Mutating a minibinder against an archaeal glutaredoxin domain-containing protein

Target sequence, possibly a single domain of the protein: MDIRVYTTGVCPNCKQLKQALEKQNKTYQEVNMTTAEALTELNMNGVFTLSAPVLQIRNKFYTHDKLFRDNNLDINSLNNILSQEESA

Starting minibinder, 92 residues: QKLSLRRGVALMVAYAQSLASGDSPLDFSGVSDDTVKAGFAALRLVRQGDLNPDEEVSASAFSDEEYEELLREVAARPEEMMRPALEFLERQ

Folding the sequences together gives this model.
Amino acid sequence: MDIRVYTTGVCPNCKQLKQALEKQNKTYQEVNMTTAEALTELNMNGVFTLSAPVLQIRNKFYTHDKLFRDNNLDINSLNNILSQEESA
Amino acid sequence: QKLSLRRGVALMVAYAQSLASGDSPLDFSGVSDDTVKAGFAALRLVRQGDLNPDEEVSASAFSDEEYEELLREVAARPEEMMRPALEFLERQ
């Protein structure tokens, strides 16, 4: 399962997401969201927010508002996303 | 440098986002002037009503003077310059 995490330099929410993926033994690529190539790719896929992190699984993108509530990772949402994409 | 219309528009949205960011400079060091010119060509086509996202665009349409003017315009009003680009991408 191809997982990418788009991050910025100082990003506590990015740390929460990465730690949650690592705890579940998921392999992922970390992508620097501030590069022209990363932002162009996000914009190509209809992701226009600059709020890190962005989670990509295959061709699906999950923005900060789908992953976090009040700056805390919503573990139930993440687990539902991971379970849904593993069944695809 | 040749880009699809959609990718050229997406690049120009990223460029405008970088200019609007006060504290998080975008790294454009790997992006040539010809690539940015192709992005401006894409914006021109979108403003003229071109809706074909797979159309190929290139840098050959701009003199150095036109390019410098476009760079100044997007730096001065990035949101205004990018509004048609965002509308185009949202329709895709």

The site on the target comprised a helical stretch from Ala36 to Met44, flanked by loops bearing Thr34, Thr35, Phe48 and Leu50. The binder met it with helix 1, the loop after it, and helix 4. All structures and binding changes here were computed rather than measured. Each variant was built on and compared with the parent, meaning the best design so far.

1. Binder Arg6 to Glu was paired with Ala10 to Ile. Arg6 had hydrogen-bonded to the backbone of target Met44, while Ala10 lay against target Asn43 and Met44. With these mutations introduced, predicted affinity fell, and the binder could not be placed reliably. Either charge reversal or crowding could have been responsible.

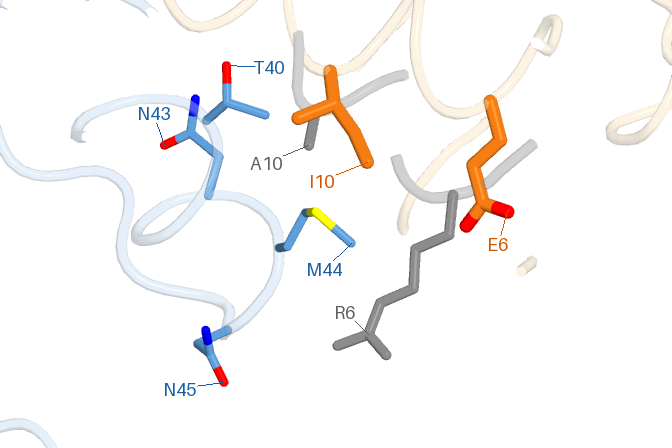
Arg6 to Glu and Ala10 to Ile, with old side chains gray, new ones orange, and target Thr40, Asn43, Met44 and Asn45 blue. The close-ups each come from a single predicted structure, whose polar contacts are dashed; the discussion ignores those that don't recur across predictions.

2. Binder Arg6 to Lys changed the residue on target Met44 while keeping its charge. The model suggested that affinity was far higher than before, and this variant became the parent. Lysine made the same packing contact and backbone hydrogen bond, so the contacts did not explain the gain.

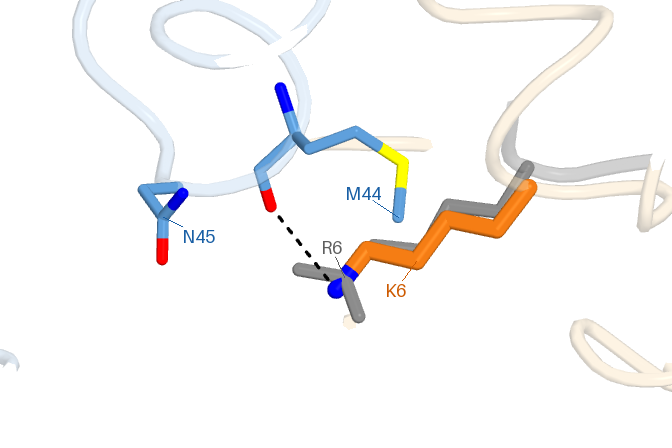
Arg6 to Lys beside target Met44 and Asn45.

3. Binder Pro25 to Asp came with Ala41 to Ser. Pro25 had grazed target Thr34, and Ala41, in helix 2, had no lasting target contact. This variant was predicted to bind about as well as the parent and was not kept. Neither position engaged the target further, although binder Phe28 replaced Leu26 against target Leu39, and binder Arg7 left target Thr40.

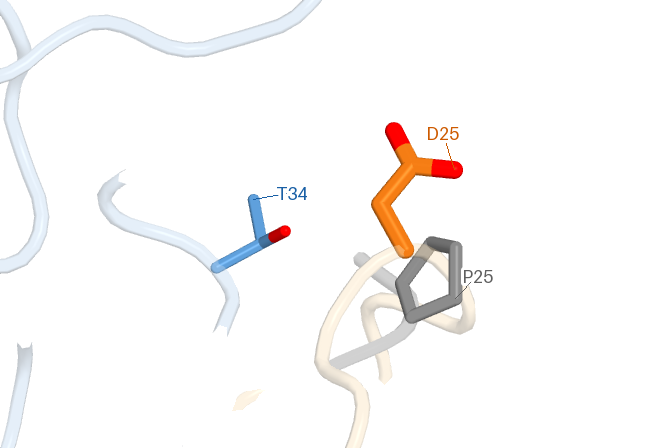
Pro25 to Asp beside target Thr34.

4. Binder Asn52 to Glu altered a loop outside the interface, and Leu86 to Arg altered a helix 4 residue resting on target Phe48. With both introduced, computed affinity fell. Arg86 still met Phe48 and Glu52 found no steady partner, leaving the cause unclear.

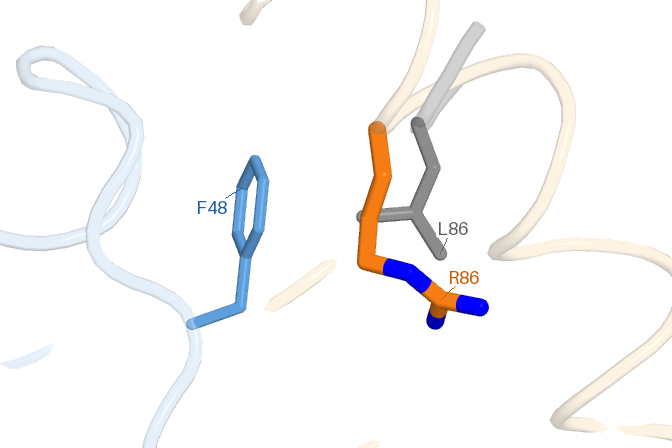
Leu86 to Arg beside target Phe48.

5. Binder Arg7 to Ala was combined with Val13 to Asn. Arg7 had formed a salt bridge with target Glu41 and lain across Thr40 and Met44, while Val13 touched target Asn43. The model put affinity far lower than before and gave no dependable complex. Losing the salt bridge or the valine's nonpolar packing could each have contributed.

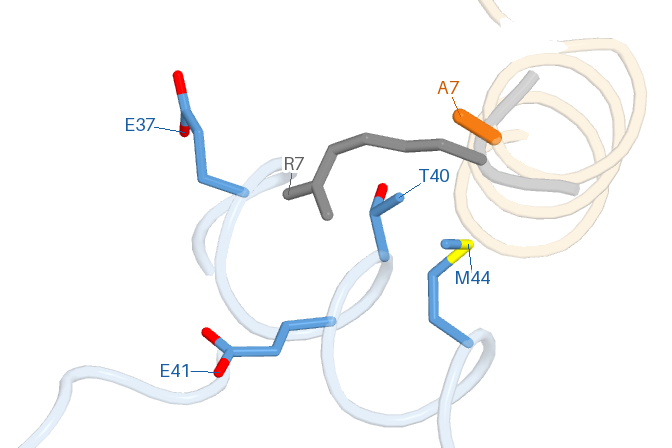
Arg7 to Ala with target Glu37, Thr40, Glu41 and Met44.

6. Binder Ala10 to Asn enlarged a residue that sat against target Asn43 and Met44, its backbone hydrogen-bonded to the former. This variant was predicted to bind far worse, with no clear docking arrangement. Together with the earlier isoleucine variant, this suggested that the helices approached too closely here for much more than a methyl group.

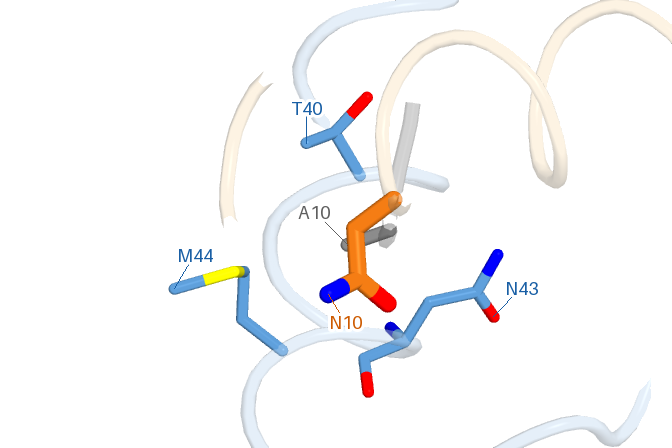
Ala10 to Asn with target Thr40, Asn43 and Met44.

7. Binder Arg7 to Lys changed the partner of target Glu41, and Ala14 to Gly removed a methyl group from against target Leu39. With the pair in place, predicted affinity dropped. Lys7 still touched target Thr40 and Met44 but made no salt bridge, and Gly14 only brushed the target, though binder Phe28 now reached Leu39. Lysine's shorter reach and glycine's tendency to loosen helices were both plausible causes.

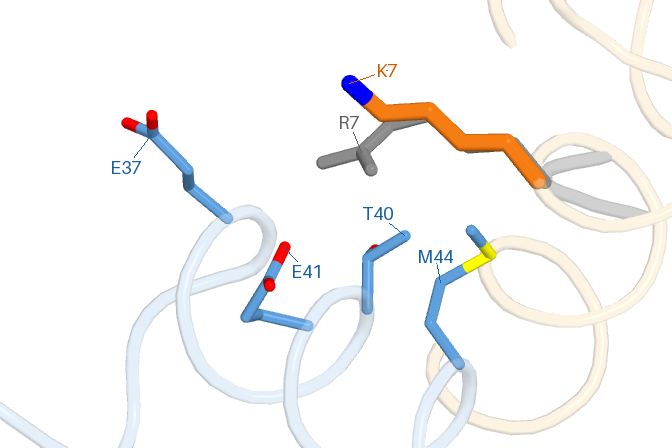
Arg7 to Lys with target Glu37, Thr40, Glu41 and Met44.

8. Binder Leu11 to Met replaced a helix 1 residue that skimmed target Thr40. The model suggested much lower affinity and could not settle on a binding geometry. So slight a contact hardly explained this, but leucine may have supported the binder's own fold.

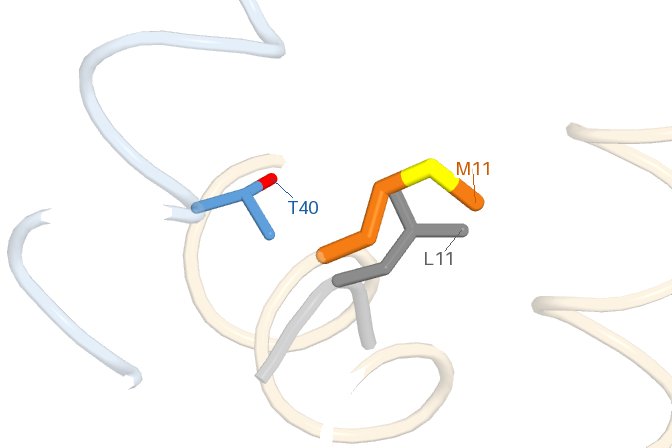
Leu11 to Met beside target Thr40.

9. Binder Leu26 to Ile accompanied Leu86 to Arg. Leu26 had rested on target Thr34 and Leu39, and Leu86 on target Phe48. This variant was predicted to bind better, and both mutations were carried forward. Those contacts persisted, binder Ile26 and Asp27 both reached target Thr35, and binder Leu89 reached target Asn43, although binder Lys6 lost its hydrogen bond in this structure. A closer-fitting loop may have helped, but neither mutation was tested alone.

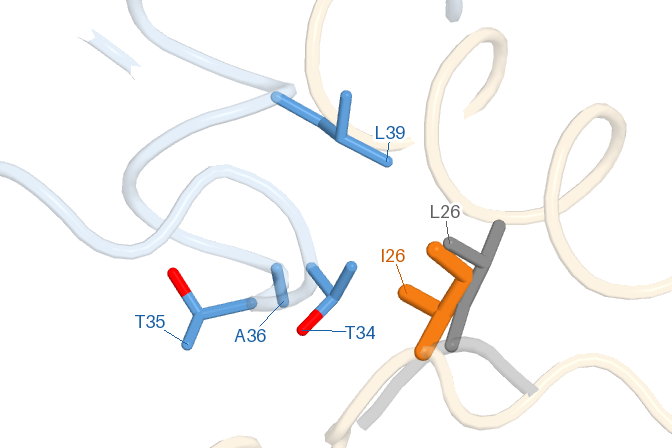
Leu26 to Ile with target Thr34, Thr35, Ala36 and Leu39.

10. Binder Ile26 to Met was joined by Leu89 to Tyr. Ile26 had covered target Thr34, Thr35 and Leu39, and Leu89 had touched target Asn43 and Phe48. With these introduced, computed affinity fell sharply, and no trustworthy complex emerged. The flexible methionine or the bulky tyrosine may have spoiled the fit.

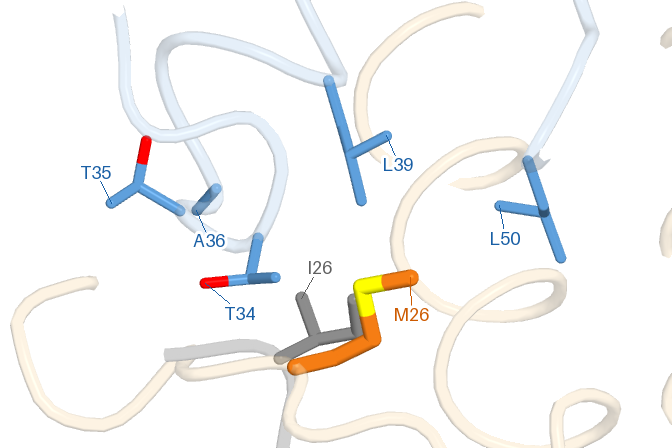
Ile26 to Met with target Thr34, Thr35, Ala36, Leu39 and Leu50.

11. Binder Phe28 to Tyr added a hydroxyl to the ring lying on target Ala36. The model indicated far lower affinity and left the binder's position uncertain. Perhaps the hydroxyl lacked room or a hydrogen-bonding partner.

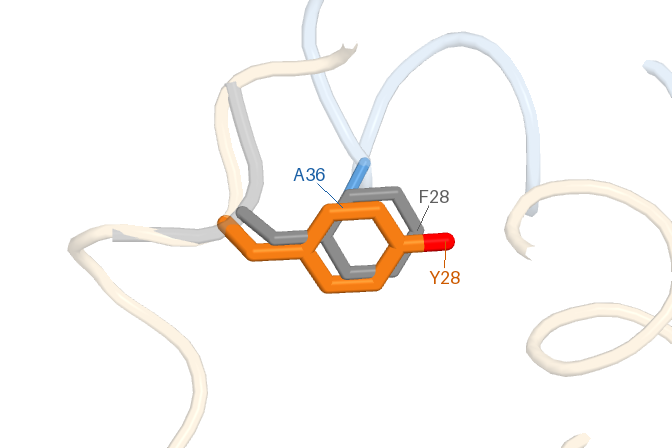
Phe28 to Tyr beside target Ala36.

12. Binder Phe62 to Leu changed a loop residue with no sustained target contact. This variant was predicted to bind better and became the parent. Leu62 also stayed off the target, so any benefit was presumably indirect, perhaps through the binder's internal packing.

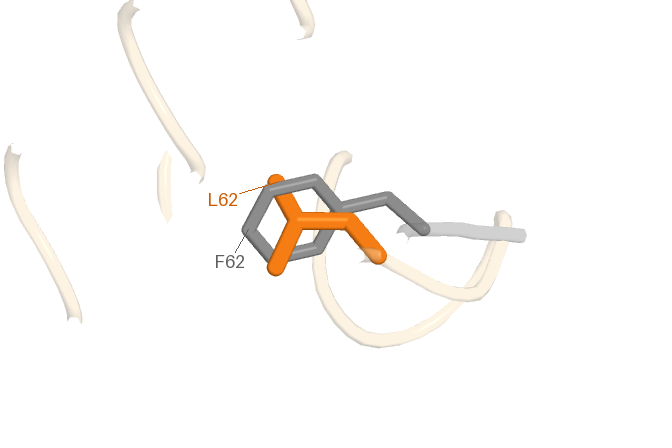
Phe62 to Leu, with no target residue near enough to show.

13. Binder Gln17 to Tyr came with Asp27 to Gln. Gln17 had hydrogen-bonded to target Asn43 and the Phe48 backbone while touching Leu50. Asp27 had made backbone-to-backbone hydrogen bonds with target Thr34 and Ala36. With both mutations present, predicted affinity fell steeply. Tyr17 lay on target Leu39 and Leu50, and Gln27 on target Thr35, but all those hydrogen bonds were gone. The large ring or a shifted loop may have been to blame.

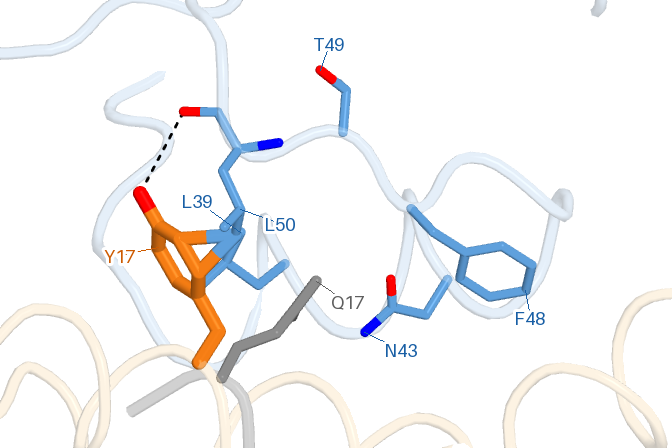
Gln17 to Tyr with target Leu39, Asn43, Phe48 and Leu50.

14. Binder Lys6 to Arg restored the starting residue where lysine had been touching target Met44 and was again bonded to its backbone. The model left affinity about where it was, so lysine stayed. Arginine made the same contacts, and lysine's earlier advantage apparently did not carry over to this parent.

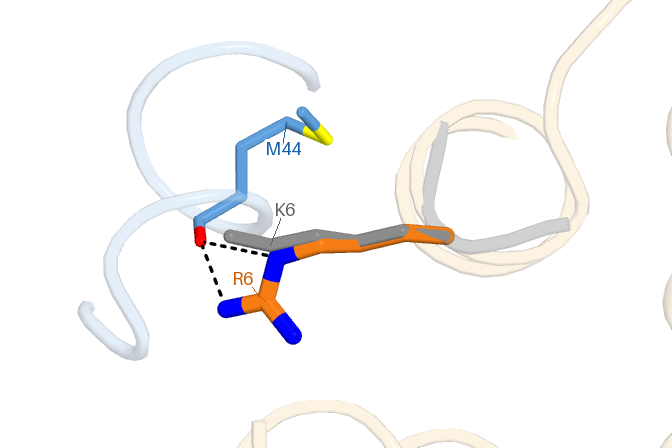
Lys6 to Arg beside target Met44.

15. Binder Ile26 to Ala shortened the side chain covering target Thr34, Thr35 and Leu39. This variant was predicted to bind worse. Alanine scarcely reached Thr34 and Leu39, suggesting that this patch needed more nonpolar bulk.

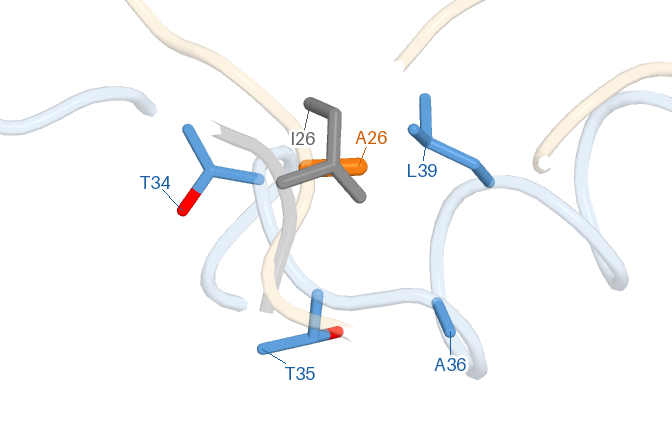
Ile26 to Ala with target Thr34, Thr35, Ala36 and Leu39.

16. Binder Lys6 to Thr and Ala14 to Asp altered the contacts with target Met44 and Leu39, respectively. With these introduced, computed affinity dropped greatly, and no reliable placement was found. Burying a charge against leucine was probably costly, though threonine's short reach may also have mattered.

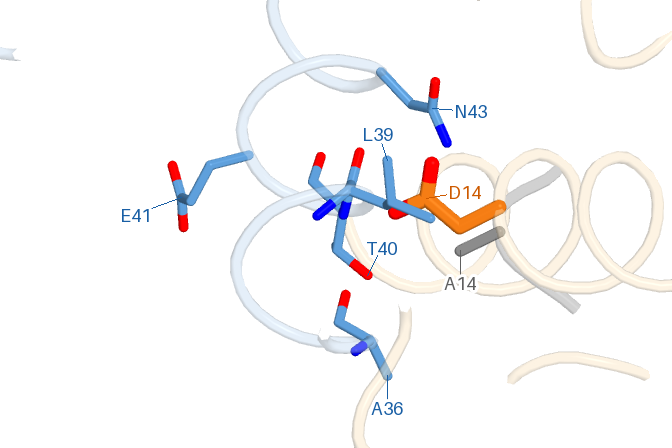
Ala14 to Asp, overlaid on the parent's pose, with target Ala36, Leu39, Thr40 and Asn43.

17. Binder Glu90 to His replaced a helix 4 residue touching target Phe48. The model suggested essentially unchanged affinity, and the parent was retained. His90 made no steady target contact, implying that the glutamate's packing had contributed little.

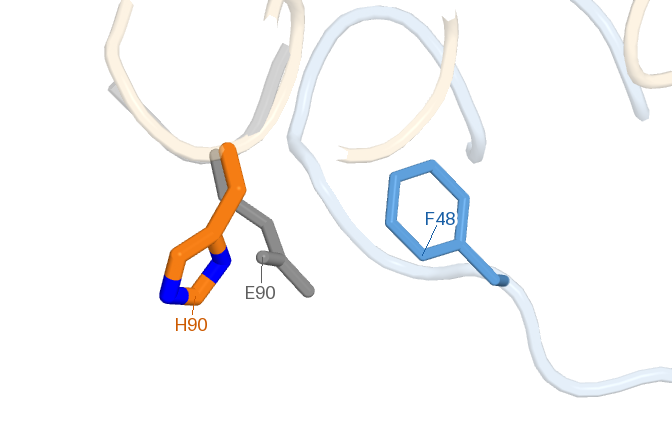
Glu90 to His beside target Phe48.

18. Binder Arg7 to Val was paired with Leu11 to Tyr. Arg7 had bridged to target Glu41 and touched Met44, while Leu11 grazed target Thr40. This variant was predicted to bind far worse. Val7 kept only the Met44 contact, Tyr11 pressed on Thr40, binder Val13 reached target Phe48, and binder Asp27 left target Thr35. The added packing seemingly could not offset a lost salt bridge, a disturbance at position 11, or both.

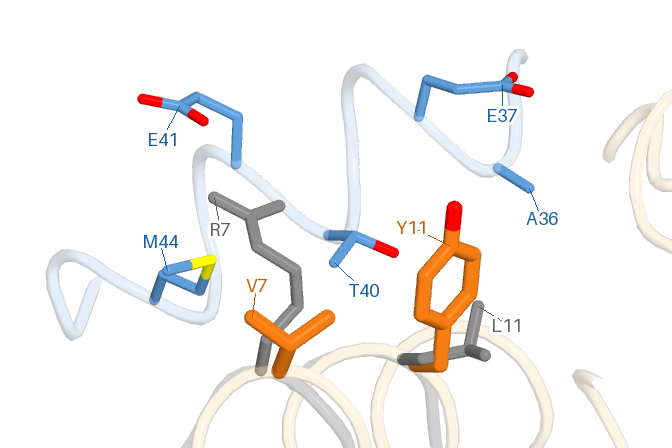
Arg7 to Val and Leu11 to Tyr with target Thr40, Glu41 and Met44.

19. Binder Gln17 to Ala removed the amide bonded to target Asn43 and the Phe48 backbone. The model placed affinity about where it had been, and glutamine was kept. Ala17 retained only the contact with target Leu50. The hydrogen bonds therefore seemed dispensable, which pointed to tyrosine's bulk or the Asp27 mutation as the trouble in variant 13.

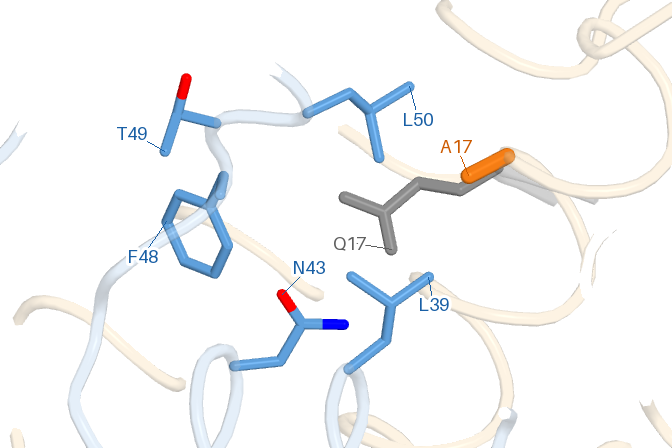
Gln17 to Ala with target Leu39, Asn43, Phe48 and Leu50.

The best design was variant 12, which carried Arg6 to Lys, Leu26 to Ile, Phe62 to Leu and Leu86 to Arg. Its interface was modelled with confidence, and it was predicted to bind far better than the starting design.

Final sequence: QKLSLKRGVALMVAYAQSLASGDSPIDFSGVSDDTVKAGFAALRLVRQGDLNPDEEVSASALSDEEYEELLREVAARPEEMMRPAREFLERQ

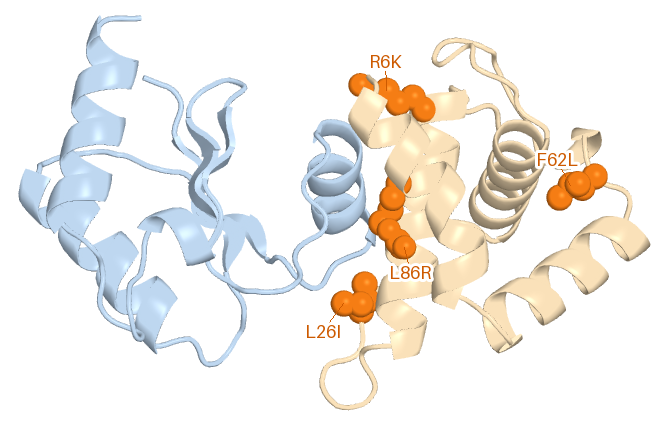
The final complex, with the target pale blue, the binder pale orange, and side chains that differ from the start as orange spheres.

Against this target, the predictions favored a close-fitting binder helix 1, with small alanines at positions 10 and 14 facing target Leu39, Asn43 and Met44. They favored a long, positive side chain at binder position 6 for target Met44, with lysine at least matching arginine. Arginine at position 7 supplied the salt bridge to target Glu41 and valine at 13 packed against target Asn43, although positions 7, 13 and 14 were only mutated alongside others.

In the binder's loop, the predictions favored a branched, nonpolar residue at position 26, backbone pairing from position 27 to target Thr34 and Ala36, and phenylalanine at 28. Binder Arg86 and Leu89 covered target Phe48, positions 17 and 90 tolerated some change, and leucine was preferred at 11 and 62 despite little or no target contact. The computed results argued against bulk at position 10, glycine or a negative charge at 14, tyrosine at 28, and possibly tyrosine at 17 or 89.